Target, a putative nucleotidyltransferase from Streptococcus: MLHHYLNTARTQMNKYLSGDKVKPKKYFYALRPILACRWIEKYHSIPPILFDDLVKELLPDEMKEHVSRLLDIKINSPEGMEIEPIKPIQDYILDNIQELDAYIQNVTEEKKEWETLNQFFLEELGHD

Starting antibody Fv: VH: QVQLQQWGAGLLKPSETLSLTCGVYGEFYSDDSWSWVRQPPGKRLEWIGEIFTKGETEYHPSLKSRVTISLDMSKNQFSLNLTSVTAADTAVYFCARTDDDLDQAFDPWGQGTLVTVSS VL: DIQMTQSPSFVSASVGDRVTITCRASQGIFDELAWYQQKPGKAPKLVIYAADNLQSGVPSRFSGSGSGTEFTLTISSLQPEDFATYYCQHVGPYPSFGQGTKLEIK

A model of the two together, with the target as the first chain:
Amino acid sequence: MLHHYLNTARTQMNKYLSGDKVKPKKYFYALRPILACRWIEKYHSIPPILFDDLVKELLPDEMKEHVSRLLDIKINSPEGMEIEPIKPIQDYILDNIQELDAYIQNVTEEKKEWETLNQFFLEELGHD
Amino acid sequence: QVQLQQWGAGLLKPSETLSLTCGVYGEFYSDDSWSWVRQPPGKRLEWIGEIFTKGETEYHPSLKSRVTISLDMSKNQFSLNLTSVTAADTAVYFCARTDDDLDQAFDPWGQGTLVTVSS
Amino acid sequence: DIQMTQSPSFVSASVGDRVTITCRASQGIFDELAWYQQKPGKAPKLVIYAADNLQSGVPSRFSGSGSGTEFTLTISSLQPEDFATYYCQHVGPYPSFGQGTKLEIK
Repeated sequence: MLHHYLNTARTQMNKYLSGDKVKPKKYFYALRPILACRWIEKYHSIPPILFDDLVKELLPDEMKEHVSRLLDIKINSPEGMEIEPIKPIQDYILDNIQELDAYIQNVTEEKKEWETLNQFFLEELGHD
Repeated sequence: QVQLQQWGAGLLKPSETLSLTCGVYGEFYSDDSWSWVRQPPGKRLEWIGEIFTKGETEYHPSLKSRVTISLDMSKNQFSLNLTSVTAADTAVYFCARTDDDLDQAFDPWGQGTLVTVSS
Repeated sequence: DIQMTQSPSFVSASVGDRVTITCRASQGIFDELAWYQQKPGKAPKLVIYAADNLQSGVPSRFSGSGSGTEFTLTISSLQPEDFATYYCQHVGPYPSFGQGTKLEIK
């Protein structure tokens, strides 16, 4: 689950949010999977489907005003309209991708260490 | 309105290179991408890869070592090269627009080209 | 990779029937799902995008619903031109398709 959501967010960022102009809807396509990752990190359960439920539970208070303004722009803008990148949201997305990538790496390394330890004990028992 | 028309050789021997071209008639949008999809006889559709207007590509990992997708903006064309073909590459090949306004659904599609790799 | 599983594999139905086709994703994909209609020897044709949005030019008897892992395509009153194979698709990364549901005349 985490790997797919993180890849979704990374793809949106790299393909649609890294240029001089961006579509407002693409921010939501990056934020939604990031918050889904944060839900799994915190609760170890299937994330809620609704964006509002993810935002209410997981979006930091300092980001809520930025996302609210972004929503107003999206609702009040023609489909396909481009805007200047919104730096606080850009930084939030990039920071979360980096942090979640490190988290996934750490969880994978812990699992690998357990598998190695279990194999060592099984080998010791079989030889003795 | 955008229309796609594709062409290329449909009969290959093993180890040859599959080469298909798709012509784009209508508007190129910077947020769209251009995909190749294949359908082996009687089987499900399989995405091969895509190319963006800036030339960035994404390929399915199972095909990445053999696939090249290219874009020629001067001719409004994009192409598929698949090297070292085998019988497993026999399929109908489609080009398609990955339409950003349709949340990256495929619309429109080319007419399809049957590619047969002889044994 | 996201696995897409359709059910049923075949539907035998009469003109005027209501038909429902189900698609299941191996994990949550929000609303990132499209439905396509394909007739023999033809390219697929987009019917529904983003789970429940009807594509321009598609008759209103088609509708999509669902989110997360379970999705449905419904044809409210089947017409002769609706007999085809239907595919669901997760739009990515990486795009993947269901195995298809063939809708046949009873």

The site is mostly helical, with basic Lys15, Lys23, Lys25, Lys26 and Arg32 among aromatic His4, Tyr5, Tyr16 and Tyr29. Target residues have no prefix, binder residues take H: (heavy) or L: (light), and numbering is sequential along each chain. All structures and outcomes here are computed, not measured.

## Variant 1

Q: Is H:E58Q with L:G28Y deleterious to binding?

A: Yes, it is predicted to be strongly deleterious. Originally, H:Glu58 grazes Lys15, and L:Gly28 grazes His4 and Tyr5. The variant has no reliable pose, so lost charge and crowding by tyrosine are only possible explanations.

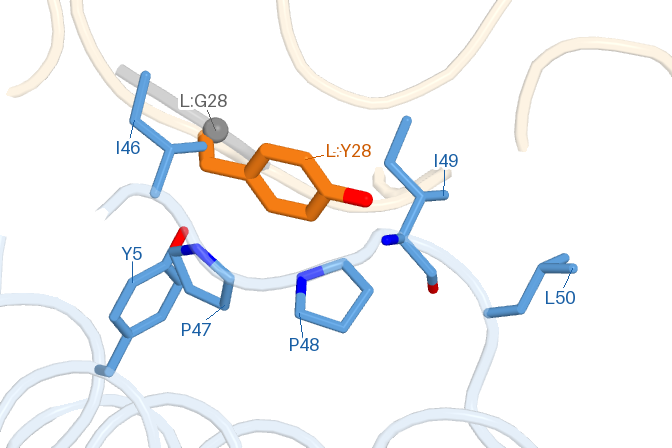
L:G28Y laid onto the earlier pose near Tyr5 and Ile46, with the old side chain gray, the new one orange and target residues blue. Only one of the repeated predictions is pictured each time, with dashes for its possible hydrogen bonds; the discussion ignores those that don't recur across predictions.

## Variant 2

Q: Is H:E58Q with L:D31L worth pursuing?

A: No, predicted binding is far worse. Leucine cannot keep the salt bridge from L:Asp31 to Arg32. That may matter, but the new contacts are uncertain and neither substitution is tested alone.

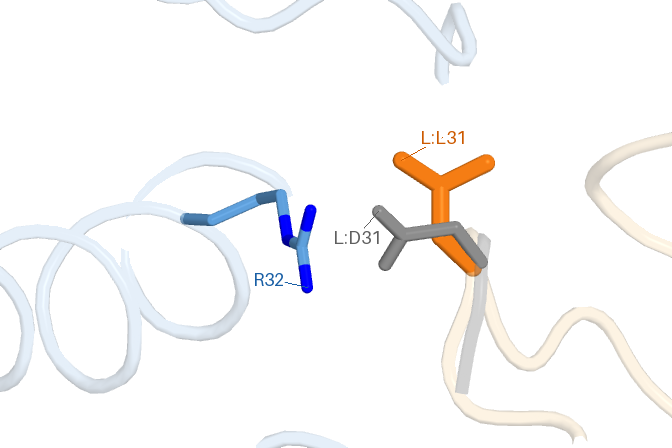
L:D31L overlaid on the earlier pose beside Arg32.

## Variant 3

Q: Might H:Q104D make this a weaker binder?

A: Yes, much weaker in the prediction. H:Gln104 only brushes Tyr16 and Lys26. An acid looks reasonable near lysine, yet no dependable pose emerges, and the contacts do not explain the loss.

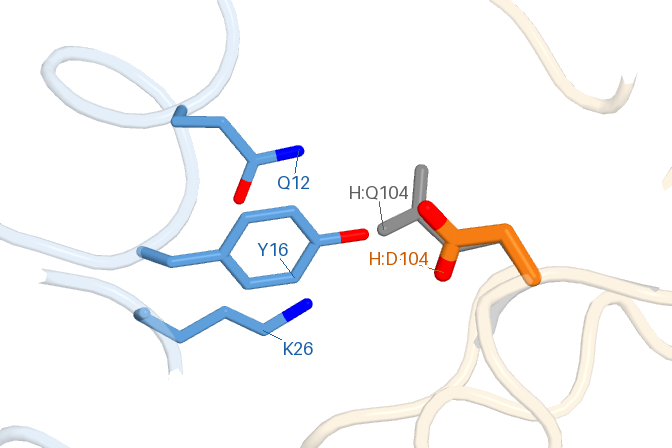
H:Q104D on the earlier pose, with Gln12, Tyr16 and Lys26.

## Variant 4

Q: Is H:Q104V with L:G28F likely to make the binder stickier?

A: No, it is expected to be far less sticky. Valine removes a polar group near Tyr16 and Lys26, while phenylalanine adds bulk near His4 and Tyr5. With the binder's placement unresolved, either could be responsible.

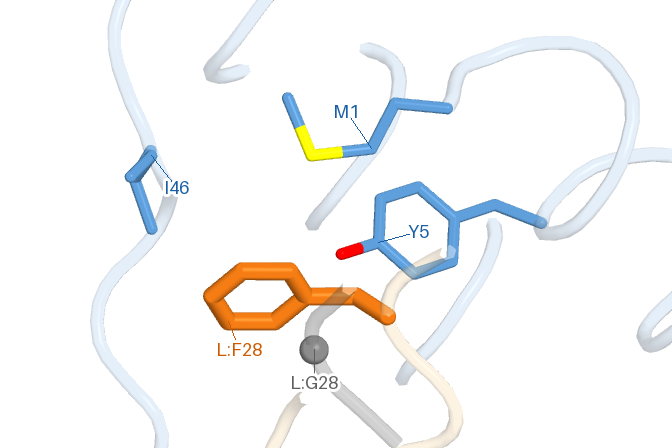
L:G28F with Met1, Tyr5 and Ile46.

## Variant 5

Q: Is H:F52I deleterious to binding?

A: Yes, the computed loss is large. H:Phe52 in CDR-H2 rests against Lys15 and Tyr16. Isoleucine's contacts are uncertain, but a branched side chain may fit this surface less well than a flat ring.

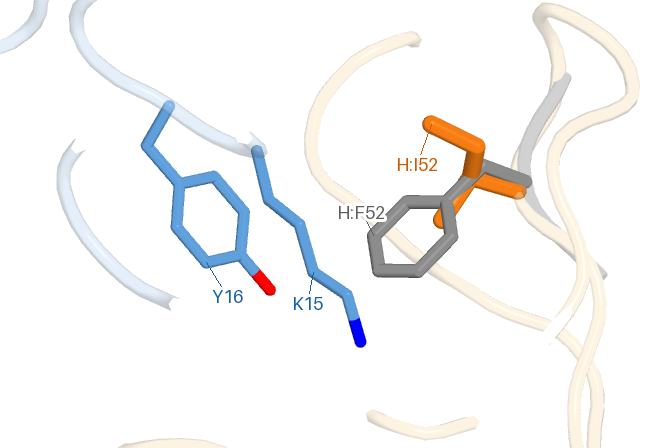
H:F52I superimposed on the earlier pose beside Lys15 and Tyr16.

## Variant 6

Q: Is the combination of H:D100P, L:G28A, L:D31Y and L:P93A worth pursuing?

A: No, it is modelled to bind far worse, without a trustworthy pose. It removes the acids that pair H:Asp100 with Lys23 and Lys26, and L:Asp31 with Arg32. Those losses are plausible causes, though L:Pro93, which lies against Thr8, and L:Gly28 also change.

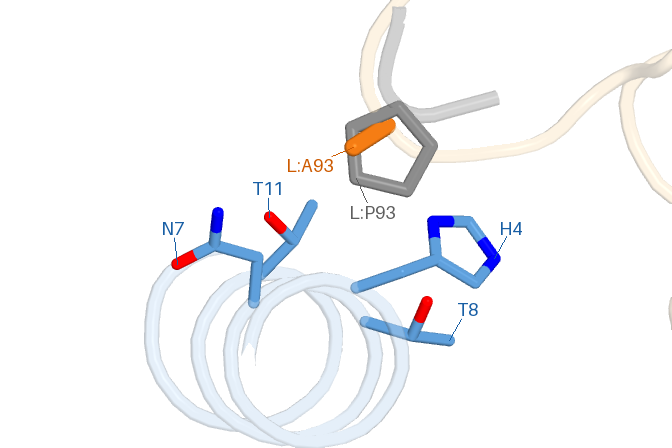
L:P93A on the earlier pose, with His4, Asn7, Thr8 and Thr11.

## Variant 7

Q: Could you tell me whether H:D100S with L:P93I weakens binding?

A: Yes, predicted binding is much weaker. Serine cannot replace the salt bridges of H:Asp100, and isoleucine reshapes the CDR-L3 surface facing Thr8. No clear pose separates these effects.

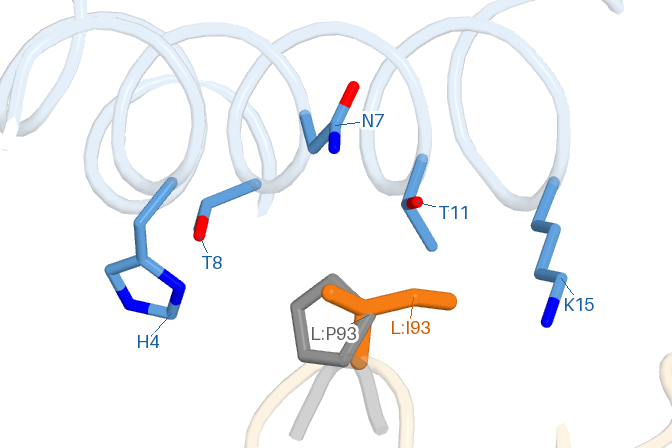
L:P93I overlaid on the earlier pose near Asn7, Thr8 and Thr11.

## Variant 8

Q: Is L:G28V likely to make the binder stickier?

A: Yes, it is predicted to be stickier and becomes the best design so far. Where glycine only skims His4 and Tyr5, L:Val28 makes a backbone hydrogen bond to Tyr5. The pose shifts, and L:Phe30 gains contact with Ile49. Valine may steady CDR-L1 by restricting its backbone. Tyrosine, phenylalanine and alanine appear here only alongside other substitutions, so their own effects are unknown.

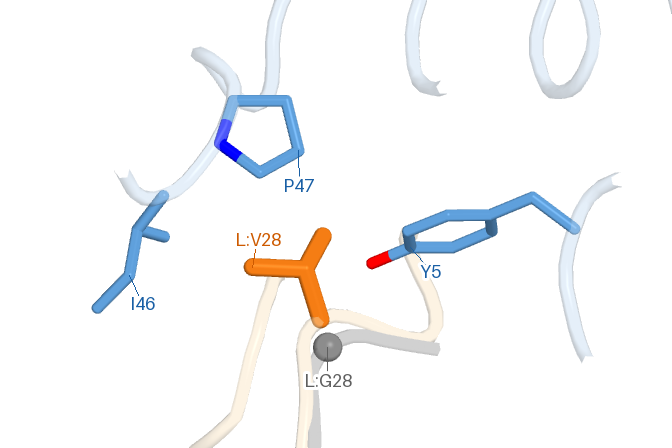
L:G28V with Tyr5, Ile46 and Pro47.

## Variant 9

Q: Are H:F52L, H:D101L, H:D103F and L:G92K together deleterious?

A: Yes, severely so in the prediction, which gives no reliable pose. The ring against Lys15 and Tyr16 goes, as do the H:Asp101 salt bridge to Lys23 and the H:Asp103 hydrogen bond to Tyr29. Lysine also adds positive charge near His4 and Thr8, which may suit this basic site poorly.

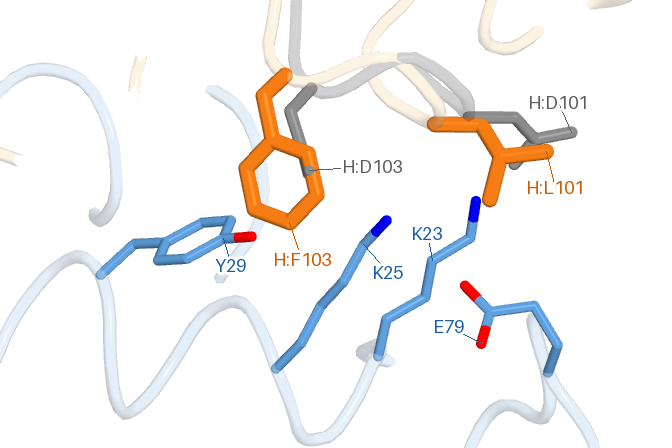
H:D101L and H:D103F on the earlier pose, with Lys23, Lys25, Tyr29 and Glu79.

## Variant 10

Q: Is the variant with H:T57I, H:E58T, H:D100R and H:D101I worth pursuing?

A: No, computed binding is far worse, and the pose is uncertain. In the best design so far, H:Thr57 grazes Lys15, while salt bridges join H:Glu58 to Lys15, H:Asp100 to Lys23 and Lys26, and H:Asp101 to Lys23. Removing these acids and adding arginine probably turns attraction into repulsion.

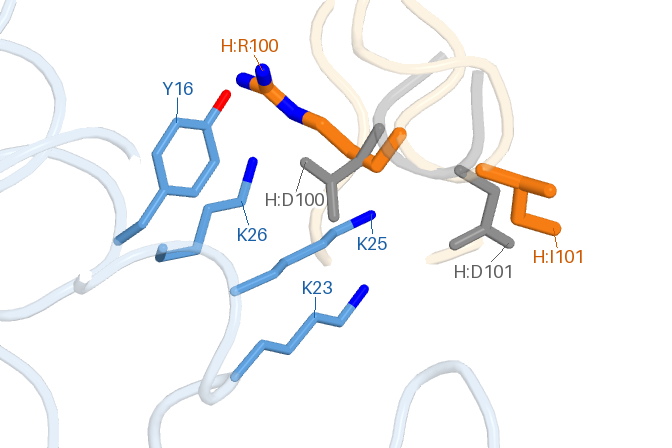
H:D100R and H:D101I laid onto the earlier pose near Tyr16, Lys23, Lys25 and Lys26.

## Variant 11

Q: Might L:F30L with L:D31G make this a weaker binder?

A: Yes, it is expected to be much weaker. L:Phe30 nestles against Tyr5, Arg32 and Ile49, and L:Asp31 pairs with Arg32. The new contacts are unclear, but losing both ring and charge may loosen CDR-L1's hold on that arginine.

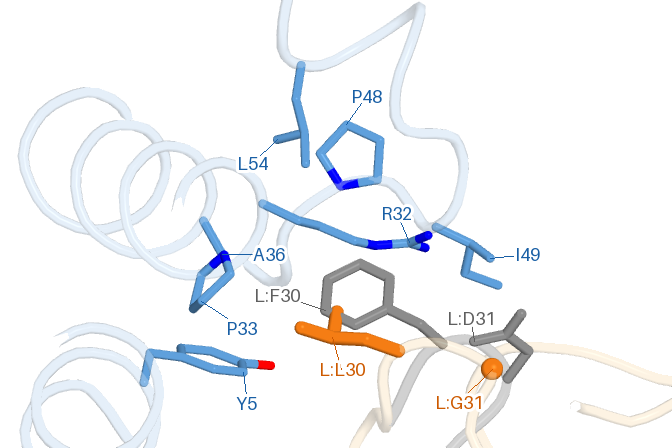
L:F30L and L:D31G with Tyr5, Arg32, Ile49 and Leu54.

## Variant 12

Q: Are H:F52Y, H:E58Q, H:Q104D and L:P93A together likely to make the binder stickier?

A: Yes, it is predicted to be far stickier, and all four join L:G28V in the best design so far. H:Asp104 keeps glutamine's hydrogen bond to Tyr16, presses against that residue and adds a salt bridge to Lys15. Meanwhile, H:Gln58 gives up its bridge to Lys15 and just reaches Thr11. H:Tyr52 retains packing against Lys15 but not Tyr16, and L:Ala93 against Asn7 but not Thr8. Elsewhere, H:Ser33 gains a hydrogen bond to Lys15, H:Asp100 settles against Tyr16, and H:Asp103 against Tyr29.

H:Asp104 may be taking over as a partner for Lys15. Since H:Q104D alone fares badly in the starting design, its value seems to depend on the accompanying substitutions or the shifted pose. No single substitution can take the credit.

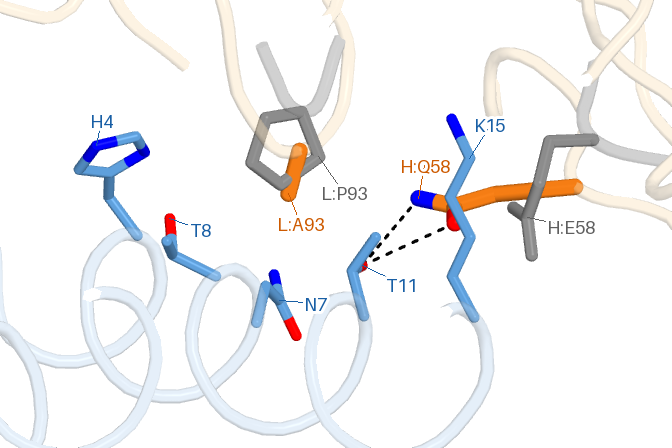
L:P93A and H:E58Q with Asn7, Thr8, Thr11 and Lys15.

## Variant 13

Q: Is H:D31Y deleterious to binding?

A: No, it is predicted to be about neutral, and it is not carried forward. H:Asp31 in CDR-H1 sits near the like-charged Glu82. Tyrosine instead lies against Tyr16, Lys23 and Glu82, and hydrogen-bonds to Glu82 and the Lys21 backbone. These contacts look favorable, so they leave the neutral result unexplained.

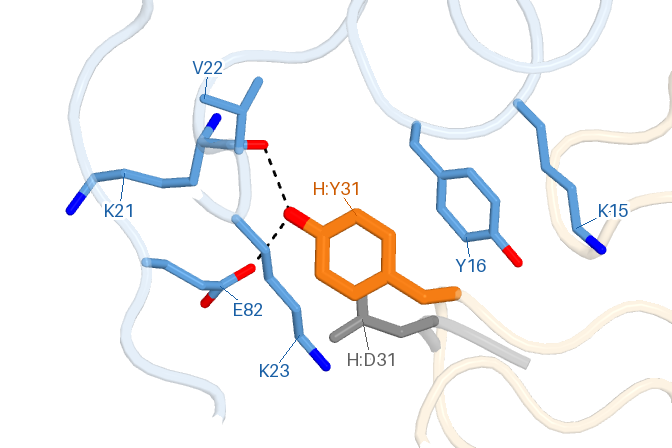
H:D31Y with Tyr16, Lys21, Lys23 and Glu82.

## Variant 14

Q: Is L:V91T with L:G92Q worth pursuing?

A: Yes, it is modelled to bind better, and both substitutions are kept. Neither old CDR-L3 residue has a lasting target contact, nor does L:Thr91. L:Gln92, however, hydrogen-bonds to His4 and fits against His4 and Thr8. That suggests a role for glutamine's reach, though an indirect effect of threonine remains possible. H:Asp104 also gains a hydrogen bond to Gln12, L:Glu32 meets Tyr29, and L:Phe30 exchanges contact with Tyr5 for Leu54.

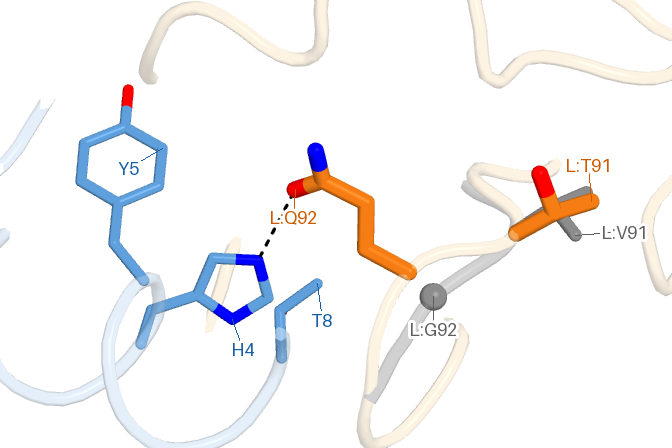
L:G92Q and L:V91T with His4, Tyr5 and Thr8.

## What the target wants

Variant 14 is the overall best, with far better predicted binding than the start. It carries H:F52Y, H:E58Q, H:Q104D, L:G28V, L:V91T, L:G92Q and L:P93A.

Final sequence: VH: QVQLQQWGAGLLKPSETLSLTCGVYGEFYSDDSWSWVRQPPGKRLEWIGEIYTKGETQYHPSLKSRVTISLDMSKNQFSLNLTSVTAADTAVYFCARTDDDLDDAFDPWGQGTLVTVSS VL: DIQMTQSPSFVSASVGDRVTITCRASQVIFDELAWYQQKPGKAPKLVIYAADNLQSGVPSRFSGSGSGTEFTLTISSLQPEDFATYYCQHTQAYPSFGQGTKLEIK

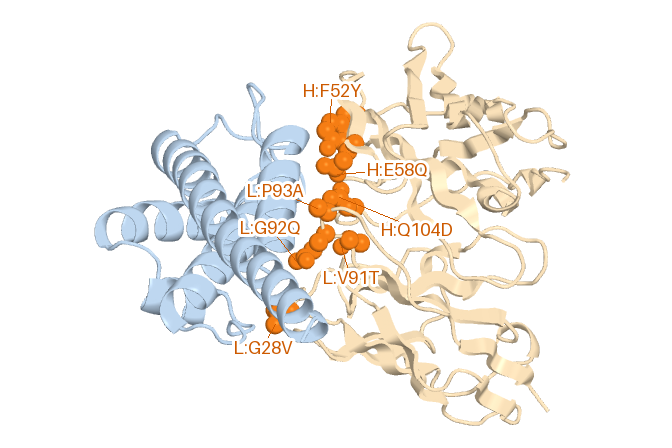
The final complex, with the target pale blue, the binder pale orange and side chains that differ from the start as orange spheres.

The predictions favor acids facing the target's basic residues: H:Asp100 and H:Asp101 at the Lys23 and Lys26 patch, H:Asp103 at Lys25, H:Glu50 at Lys15, and L:Asp31 and L:Glu32 at Arg32. H:Asp104 also pairs with Lys15, but is favored only in combination with other substitutions.

They also favor aromatic rings at H:52, against Lys15, and L:30, against Arg32, Ile49 and Leu54. Along the target's first helix, they prefer valine at L:28 and, within the combinations tried, glutamine at L:92 and alanine at L:93.

They argue against replacing the acids at H:100, H:101, H:103 or L:31, or trading the rings for aliphatic side chains, although most of that evidence comes from grouped substitutions. Extra contacts alone do not guarantee better predicted binding.